Minibinder candidates against a GIY-YIG nuclease family protein

The target is a GIY-YIG nuclease family protein from Synechococcus elongatus, possibly one domain of it: MTPALNELPLQPFVDAEGQLPLAELEGIGIYAIYDRDRQLQLIHYSRNVSLSLQQHLLRQPDRCYWFRAQRCDRPDRQQLEALQQAWLAEQLQVPPGNGDQAADWEPRLDVRQWLPESELTAILTASDFEQPQLLKAAARRWETELLAQLTARGVRQSLRFDPKQKELGRLTLKSDRPTVSVITP
The starting binder, a 69-residue minibinder and the first template: NERERRRERIKRKWKKKIKEYLEKQGYSSDIEYEFFFFYDEFYDDDDDDYDAYVYVDGYYYRFNADFLQ

Folding the sequences together gives this model.
């Protein structure tokens, strides 16, 4: 028996202490994201709910205020897709992130989507030795802006990005979970 | 198609590393296990967009992308 979406607790992205209450959400699951006015924005599943919610917050800080989520212990994509459809069927309208604004909700953070076209062109025409350094510098500038936006939202928790991904122009969050884990069915 | 070929190449890389890991943990080289390859719909372009799961001896082992490093 899968819970109805409205049976799950509505939780804030940022709590009163400035923390992201996402520790129990490390792992496979499904989530729903709500804006400041509690309007549903996106229903989606992922291999790591905690990281996905953090990346959504970084990409859409003005639209990520509340969430509901359910962890799933098994790597069953068909079950997760069925859950997503069941939650969508509860709604009177398709959430924007599941419809015409889906591209705005891709959580990947890549400087190629952020940089002005002229700056990106200059980076992409640089030598093979220079490109990683230029991409890393751009990623660091963007990181500064994104972290400032989180501070403005009241976040007091540090987020850790993978430094190797910055040479590729990407801001990718690192999980604190072990490289290998045992999960009892 | 090209996306499926990439996924199969990544799966073979995972299976090789996981076999080595299970042998170091004391499992027989002949051990039978179920393998699951899991990715988000948004994230299927890079090697680190995937997690691997192995079901063996009644347990799931989860391997994240850092395992391939």
């Amino acid at each position: 028996m899968t819970p109805a979406l409205n049976e799950l607790p509505l939780q804030p992205f940022v709590d009163a202490e400035g923390q992201l209450p996402l520790a129990e959400l490390e792992g496979i699951g499904i989530y729903a994201i709500y804006d400041r006015d509690r309007q549903l924005q996106l229903i989606h599943y992922s291999r790591n709910v905690s990281l996905s919610l953090q990346q959504h917050l970084l990409r859409q800080p003005d639209r990520c205020y509340w969430f509901r989520a359910q962890r799933c212990d098994r790597p069953d994509r068909q079950q997760l897709e069925a859950l997503q459809q069941a939650w969508l069927a509860e709604q009177l309208q398709v959430p924007p992130g599941n419809g015409d604004q889906a591209a705005d909700w891709e959580p990947r953070l890549d400087v190629r989507q952020w940089l002005p076209e002229s700056e990106l062109t200059a980076i992409l025409t640089a030598s093979d030795f220079e490109q990683p350094q230029l991409l890393k510098a751009a990623a660091r500038r963007w990181e500064t802006e994104l972290l400032a936006q989180l501070t403005a939202r009241g976040v007091r928790q540090s987020l850790r990005f993978d430094p190797k991904q910055k040479e590729l122009g990407r801001l990718t969050l690192k999980s604190d979970r072990p490289t290998v884990s045992v999960i009892t069915p | 198609n090209e996306r499926e070929r990439r996924r199969e190449r990544i799966k073979r890389k995972w299976k090789k590393k996981i076999k080595e890991y299970l042998e170091k943990q004391g499992y027989s080289s002949d051990i039978e296990y179920e393998f699951f390859f899991f990715y988000d719909e948004f994230y299927d372009d890079d090697d680190d967009d995937y997690d691997a799961y192995v079901y063996v001896d009644g347990y799931y082992y989860r391997f994240n992308a850092d395992f391939l490093q």
Every structure and every outcome described here is computed; none has been measured at the bench.

The first candidate carries D40F+Y59F, and its predicted binding is weaker than the template's. Asp40, in a binder loop, packs on target Ser46 and its side chain hydrogen-bonds to the backbone of target Arg47. Tyr59, on the third strand, packs on target Val182. Neither new side chain is placed reliably. Phenylalanine cannot replace the charge or hydrogen bond of Asp40, which may be part of the cost. The template stays.

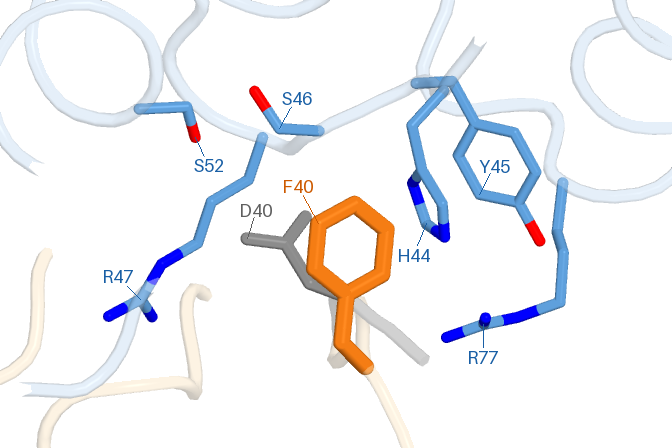
Close-up of D40F, with the old side chain gray, the new one orange and target residues, including His44, Ser46 and Arg47, blue. Throughout, dashed lines are the polar contacts of just the one model drawn; the text counts only contacts that most of the models share.

Next comes F38Y+D49E, and the pair is predicted to be damaging. Phe38, on the first strand, packs on target Ile28, Arg47, Pro75, Arg77 and Leu80. Asp49, in a loop, uses its backbone to hydrogen-bond to Arg47. The model settles on no trustworthy position for Tyr38 or Glu49. One possible reason is that tyrosine brings a polar hydroxyl into a largely greasy contact. The template is unchanged.

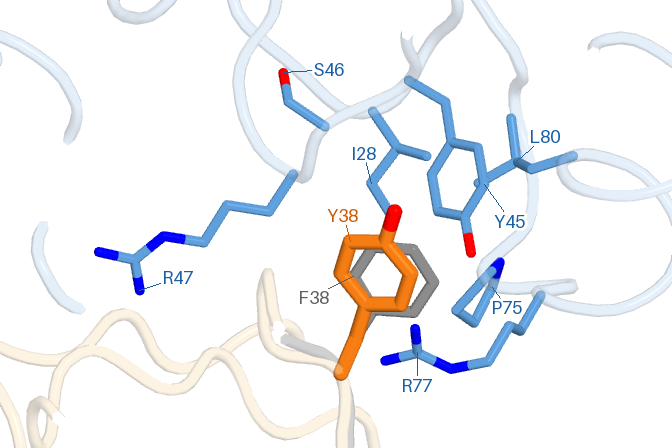
Close-up of F38Y, with target Ile28, Arg47, Pro75, Arg77 and Leu80.

The next candidate is F42E+Y59I. Predicted binding is stronger, and it becomes the template. Phe42, in a loop, packs on target His44, Glu106 and Pro107, whereas Glu42 keeps only a light touch on His44. Ile59 still packs on Val182, as Tyr59 does. Elsewhere, Tyr60 loses its packing on Pro75, and Arg62 loses both a side-chain hydrogen bond to the backbone of Pro178 and a close approach to the like-charged Arg177. These contacts do not clearly explain the gain.

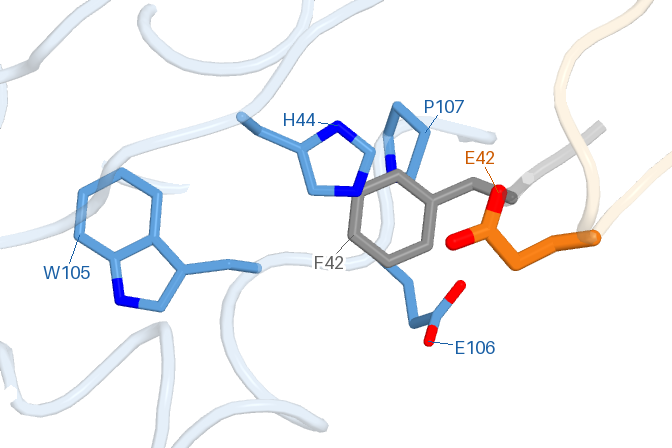
Close-up of F42E, with target His44, Trp105, Glu106 and Pro107.

On this template, F36I+Y53L makes predicted binding much weaker. Phe36, on the first strand, packs on target Pro75; Tyr53, on the second, packs on Ile28, Pro75 and Ile183. Neither replacement has a dependable modelled position. Both swap an aromatic ring for a smaller aliphatic group, which probably covers the proline less well. The template is kept.

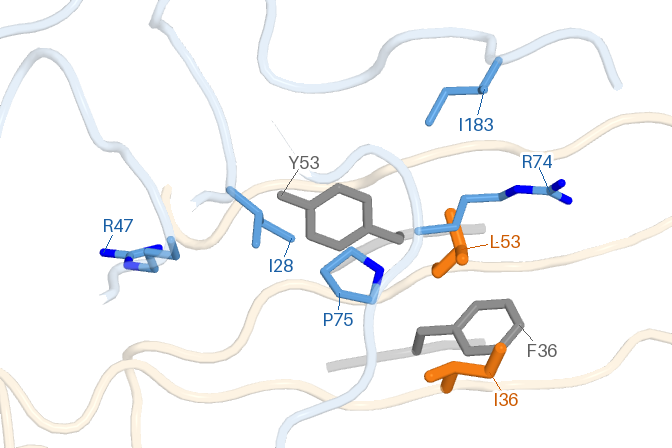
Close-up of Y53L and F36I, with target Ile28, Arg47, Arg74, Pro75 and Ile183.

With D40E+F63H, predicted binding is again sharply reduced. Asp40 packs on target Ser46 and Arg47, and its side chain hydrogen-bonds to the backbone of Arg47. Phe63, on the third strand, packs on Val180. The new side chains cannot be placed with confidence. Glutamate keeps the charge of Asp40, so charge alone may not be enough there; its extra length could be a poor fit. The template does not change.

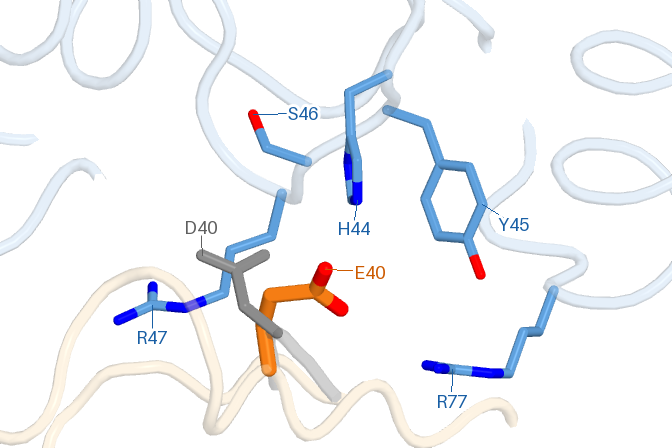
Close-up of D40E, with target His44, Tyr45, Ser46, Arg47 and Arg77.

The candidate E42V+F63L has weaker predicted binding. Val42 makes no steady contact with the target, while Leu63 still packs on Val180. Around them, Asp40 gives up Ser46 and Arg47, including the hydrogen bond to Arg47's backbone, and instead packs on and hydrogen-bonds to His44; Tyr43 also gains packing on His44. Losing Asp40's hold on Arg47 plausibly costs more than the His44 contacts return. The template remains in place.

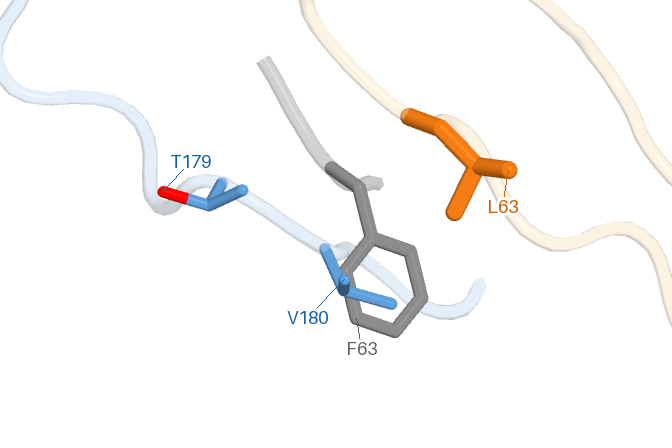
Close-up of F63L, with target Thr179 and Val180.

Then R62Q+F63K is tried, and it is predicted to be strongly damaging. Arg62, on the third strand, pairs backbone to backbone with target Ser181 and packs on Ile183, next to Phe63 on Val180. No reliable position emerges for either replacement. Lysine puts a positive charge where a greasy ring meets valine, a likely mismatch. The template is retained.

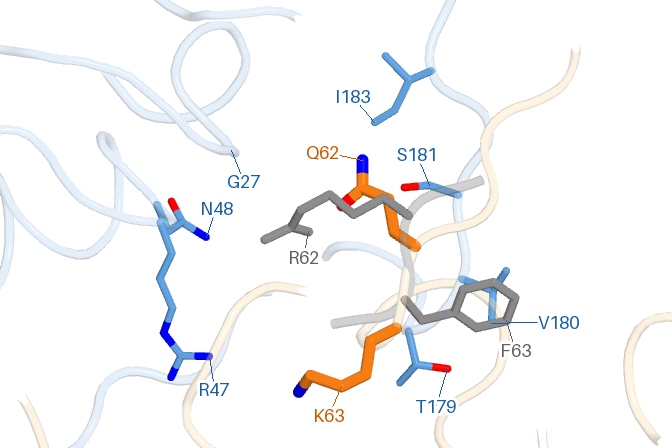
Close-up of R62Q and F63K laid onto the earlier design's pose, with target Val180, Ser181 and Ile183 among the residues drawn.

For F36Y+D49N, predicted binding is improved, and the candidate becomes the template. Tyr36 still packs on Pro75, presumably because it keeps the aromatic ring. Asp49 has a backbone hydrogen bond to Arg47 and a salt bridge with Arg108; Asn49 has a side-chain hydrogen bond to Arg47 instead. Glu41 gains a salt bridge with Arg77, and Glu42 a hydrogen bond to His44 and packing on Pro107. Asp46 loses its salt bridge with Arg170, and Tyr50 its backbone hydrogen bond to Arg47.

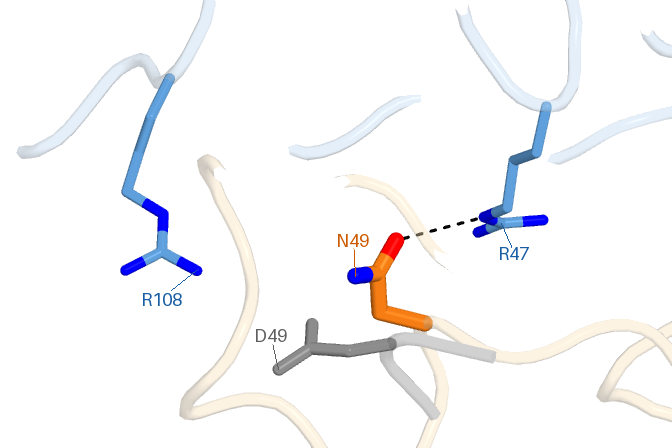
Close-up of D49N, with target Arg47 and Arg108.

The triple replacement Y21F+D51E+D57G is predicted to be advantageous and is carried forward as the template. Phe21, on the first helix, packs on Val180 just as Tyr21 does. Glu51, on the second strand, keeps the salt bridge with Arg47, as its retained negative charge would suggest. Position 57, in a loop, has no steady target contact before or after. Arg62 regains the hydrogen bond to Pro178's backbone and packs on Arg177 rather than Ile183; Tyr60 gains Pro185, Phe38 loses Tyr45, and Tyr53 loses Ile183.

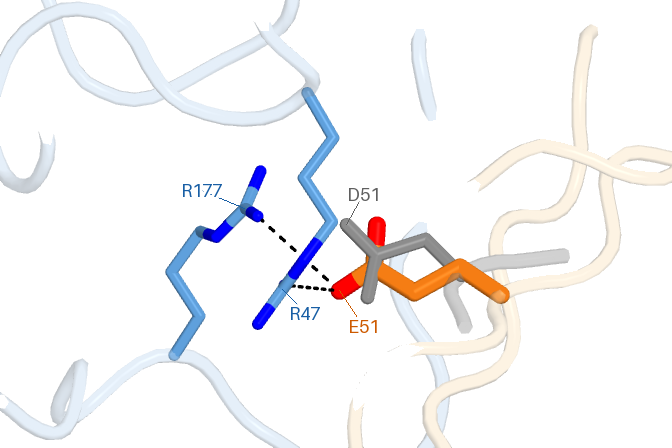
Close-up of D51E, with target Arg47 and Arg177.

With D30S+D47E, two loop replacements, predicted binding is far weaker. Neither position steadily touches the target before or after the change. Phe38 gains packing on Tyr45 and Ser46, and Asp46 a salt bridge with Arg108, but Asp40 loses its packing on Ser46 and Arg47, and Glu42 its packing on Pro107. Such mixed shifts do not account for so large a drop. The template stays as it is.

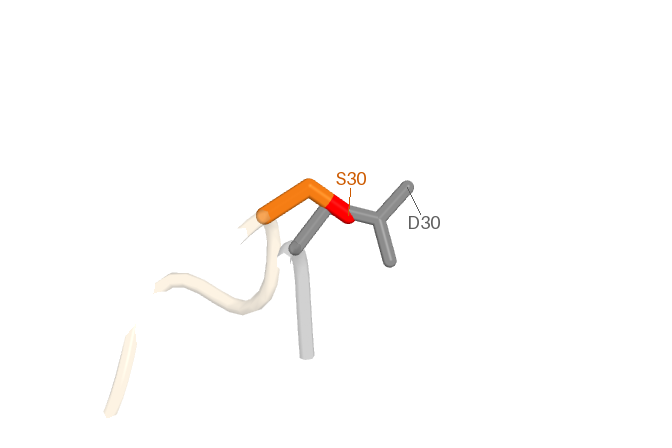
Close-up of D30S, with the old binder laid onto the new pose and no target residue close enough to be drawn.

The candidate E51D+Y60L shows reduced predicted binding. Asp51 keeps the salt bridge with Arg47 and also packs on it. Tyr60, on the third strand, packs on target Arg74, Pro75 and Pro185; Leu60 loses all three, gaining packing on Ile183 while keeping its backbone pairing there. Arg62 also loses its side-chain hydrogen bonds to Ser181 and to Pro178's backbone. New contacts from Tyr55 to Arg74 and Asp66 to Lys174 do not offset this. The loss of an aromatic ring beside two prolines is a reasonable suspect. The template holds.

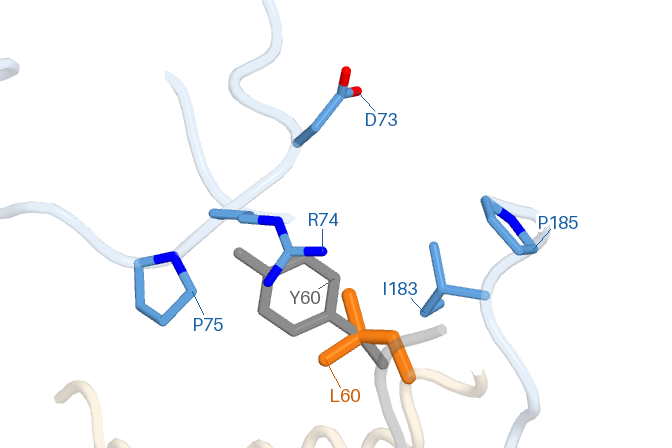
Close-up of Y60L, with target Asp73, Arg74, Pro75, Ile183 and Pro185.

Next, D45Y+N49A is predicted to be severely damaging. Asp45, in a loop, forms salt bridges with target Arg108 and Arg170, and Asn49 hydrogen-bonds to Arg47 through both backbone and side chain. The replacements have no well-defined modelled positions. Tyrosine lacks the charge to pair with two arginines, and that probably matters. The template is not replaced.

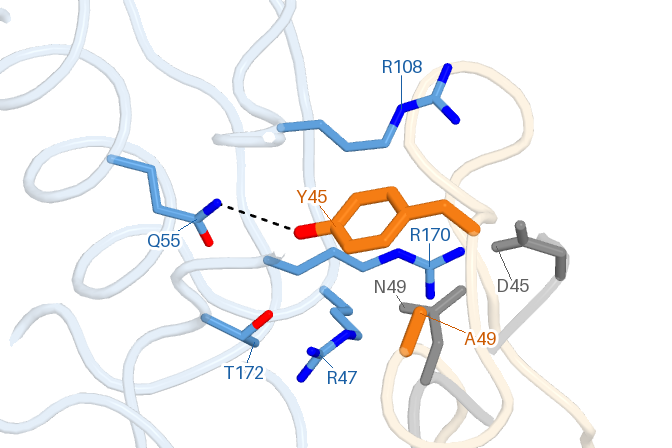
Close-up of D45Y and N49A, with target Arg47, Gln55, Arg108, Arg170 and Thr172.

For D40Y+D48Y, predicted binding is much reduced. Asp40 now forms a salt bridge with Arg47 as well as its packing and hydrogen bond, while Asp48, in the same loop region, pairs with Lys164 despite lying near the like-charged Asp162. Neither tyrosine is positioned convincingly. Two negative charges disappear beside basic target residues, a likely penalty. The template carries on.

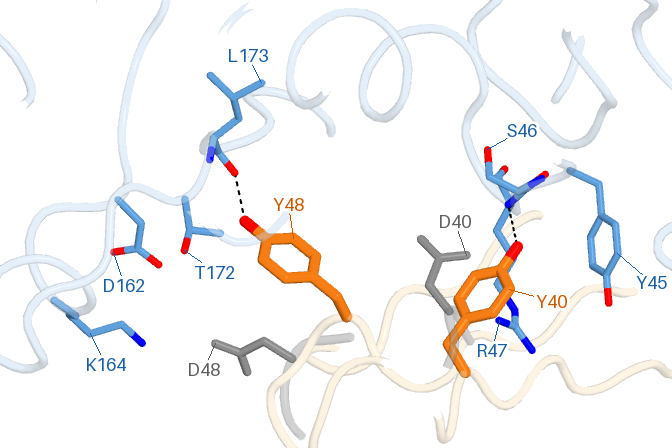
Close-up of D40Y and D48Y, with target Ser46, Arg47, Asp162 and Lys164 among the residues drawn.

The triple E41N+E51K+I59F also has far weaker predicted binding. Glu41, in a loop, forms a salt bridge with Arg77, Glu51 forms one with Arg47, and Ile59 packs on Val182. None of the new side chains has a credible position. Lysine at 51 would set positive charge against Arg47, which may contribute. The template is unaltered.

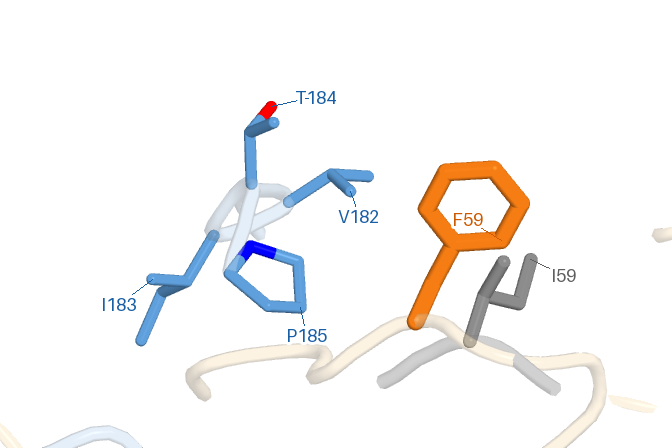
Close-up of I59F, with target Val182, Ile183, Thr184 and Pro185.

In E51Y+F67W, the outcome is a large predicted loss of binding. Glu51 has its salt bridge with Arg47, and Phe67, in a loop near the binder's end, packs on Thr179 and Val180. The model leaves both replacements without a clear position. Tyrosine cannot supply the negative charge that pairs with Arg47, a plausible part of the loss. The template is left alone.

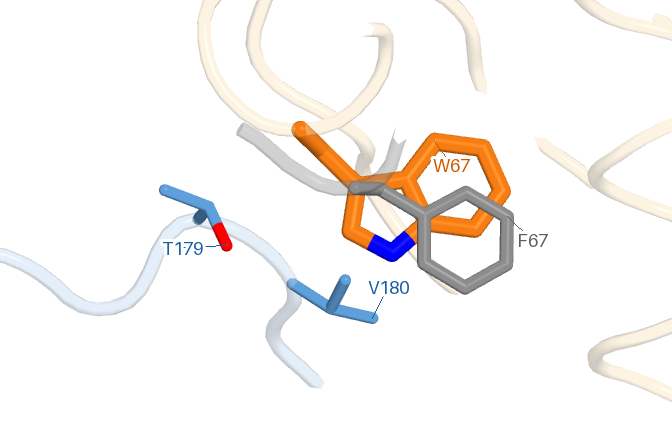
Close-up of F67W, with target Thr179 and Val180.

The candidate W14F+E41D has stronger predicted binding and becomes the template. Position 14, on the first helix, makes no steady target contact with either side chain. Asp41 keeps the salt bridge with Arg77, consistent with its retained negative charge. Arg62 loses its packing on Ser181, so the contacts alone do not explain the improvement.

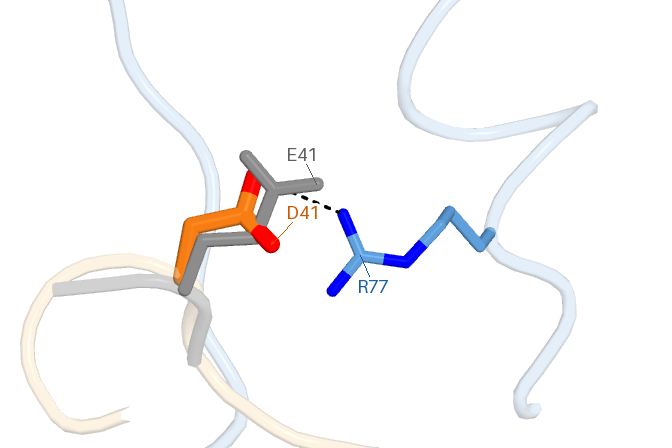
Close-up of E41D, with target Arg77.

This last template is the best design overall, with predicted binding far stronger than the starting binder's: NERERRRERIKRKFKKKIKEFLEKQGYSSDIEYEFYFFYDDEYDDDDDNYEAYVYVGGIYYRFNADFLQ

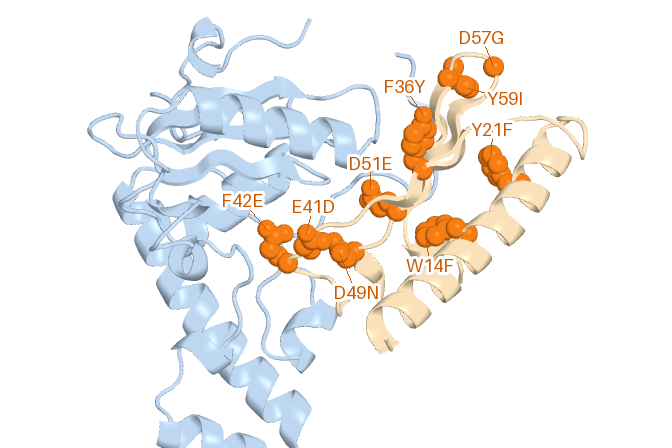
The whole final complex, with the target pale blue, the binder pale orange and the side chains that differ from the start shown as orange spheres.

The predictions favor a binder that sets acidic loops against the target's basic residues and an aromatic strand face against its prolines and valines. Every candidate combines replacements, so lessons about single positions stay tentative. Asp40 serves Arg47 best among the side chains tried: Phe, Glu and Tyr all appear in weaker candidates. Negative charge is favored at 41 for Arg77, at 45 for Arg108 and Arg170, at 48 for Lys164 and at 51 for Arg47, where Lys and Tyr both accompany large losses. Asn suits 49, while Glu42 appears in the stronger designs and Val42 does not.

Aromatic side chains are favored at 36, 53 and 60 around Pro75, with Phe or Tyr workable at 36. Phe38 is best left in its broad, mostly greasy contact. Phe63 and Phe67 suit the Val180 area, and Ile59 suits Val182. Arg62 is worth keeping for its contacts around Pro178 and Ser181. What to avoid is removing acids beside the target's arginines, putting charge at 63, or trading the rings near Pro75 for small aliphatic groups. Positions with no target contact also deserve caution, since D30S+D47E is predicted to be costly for reasons the contacts do not show.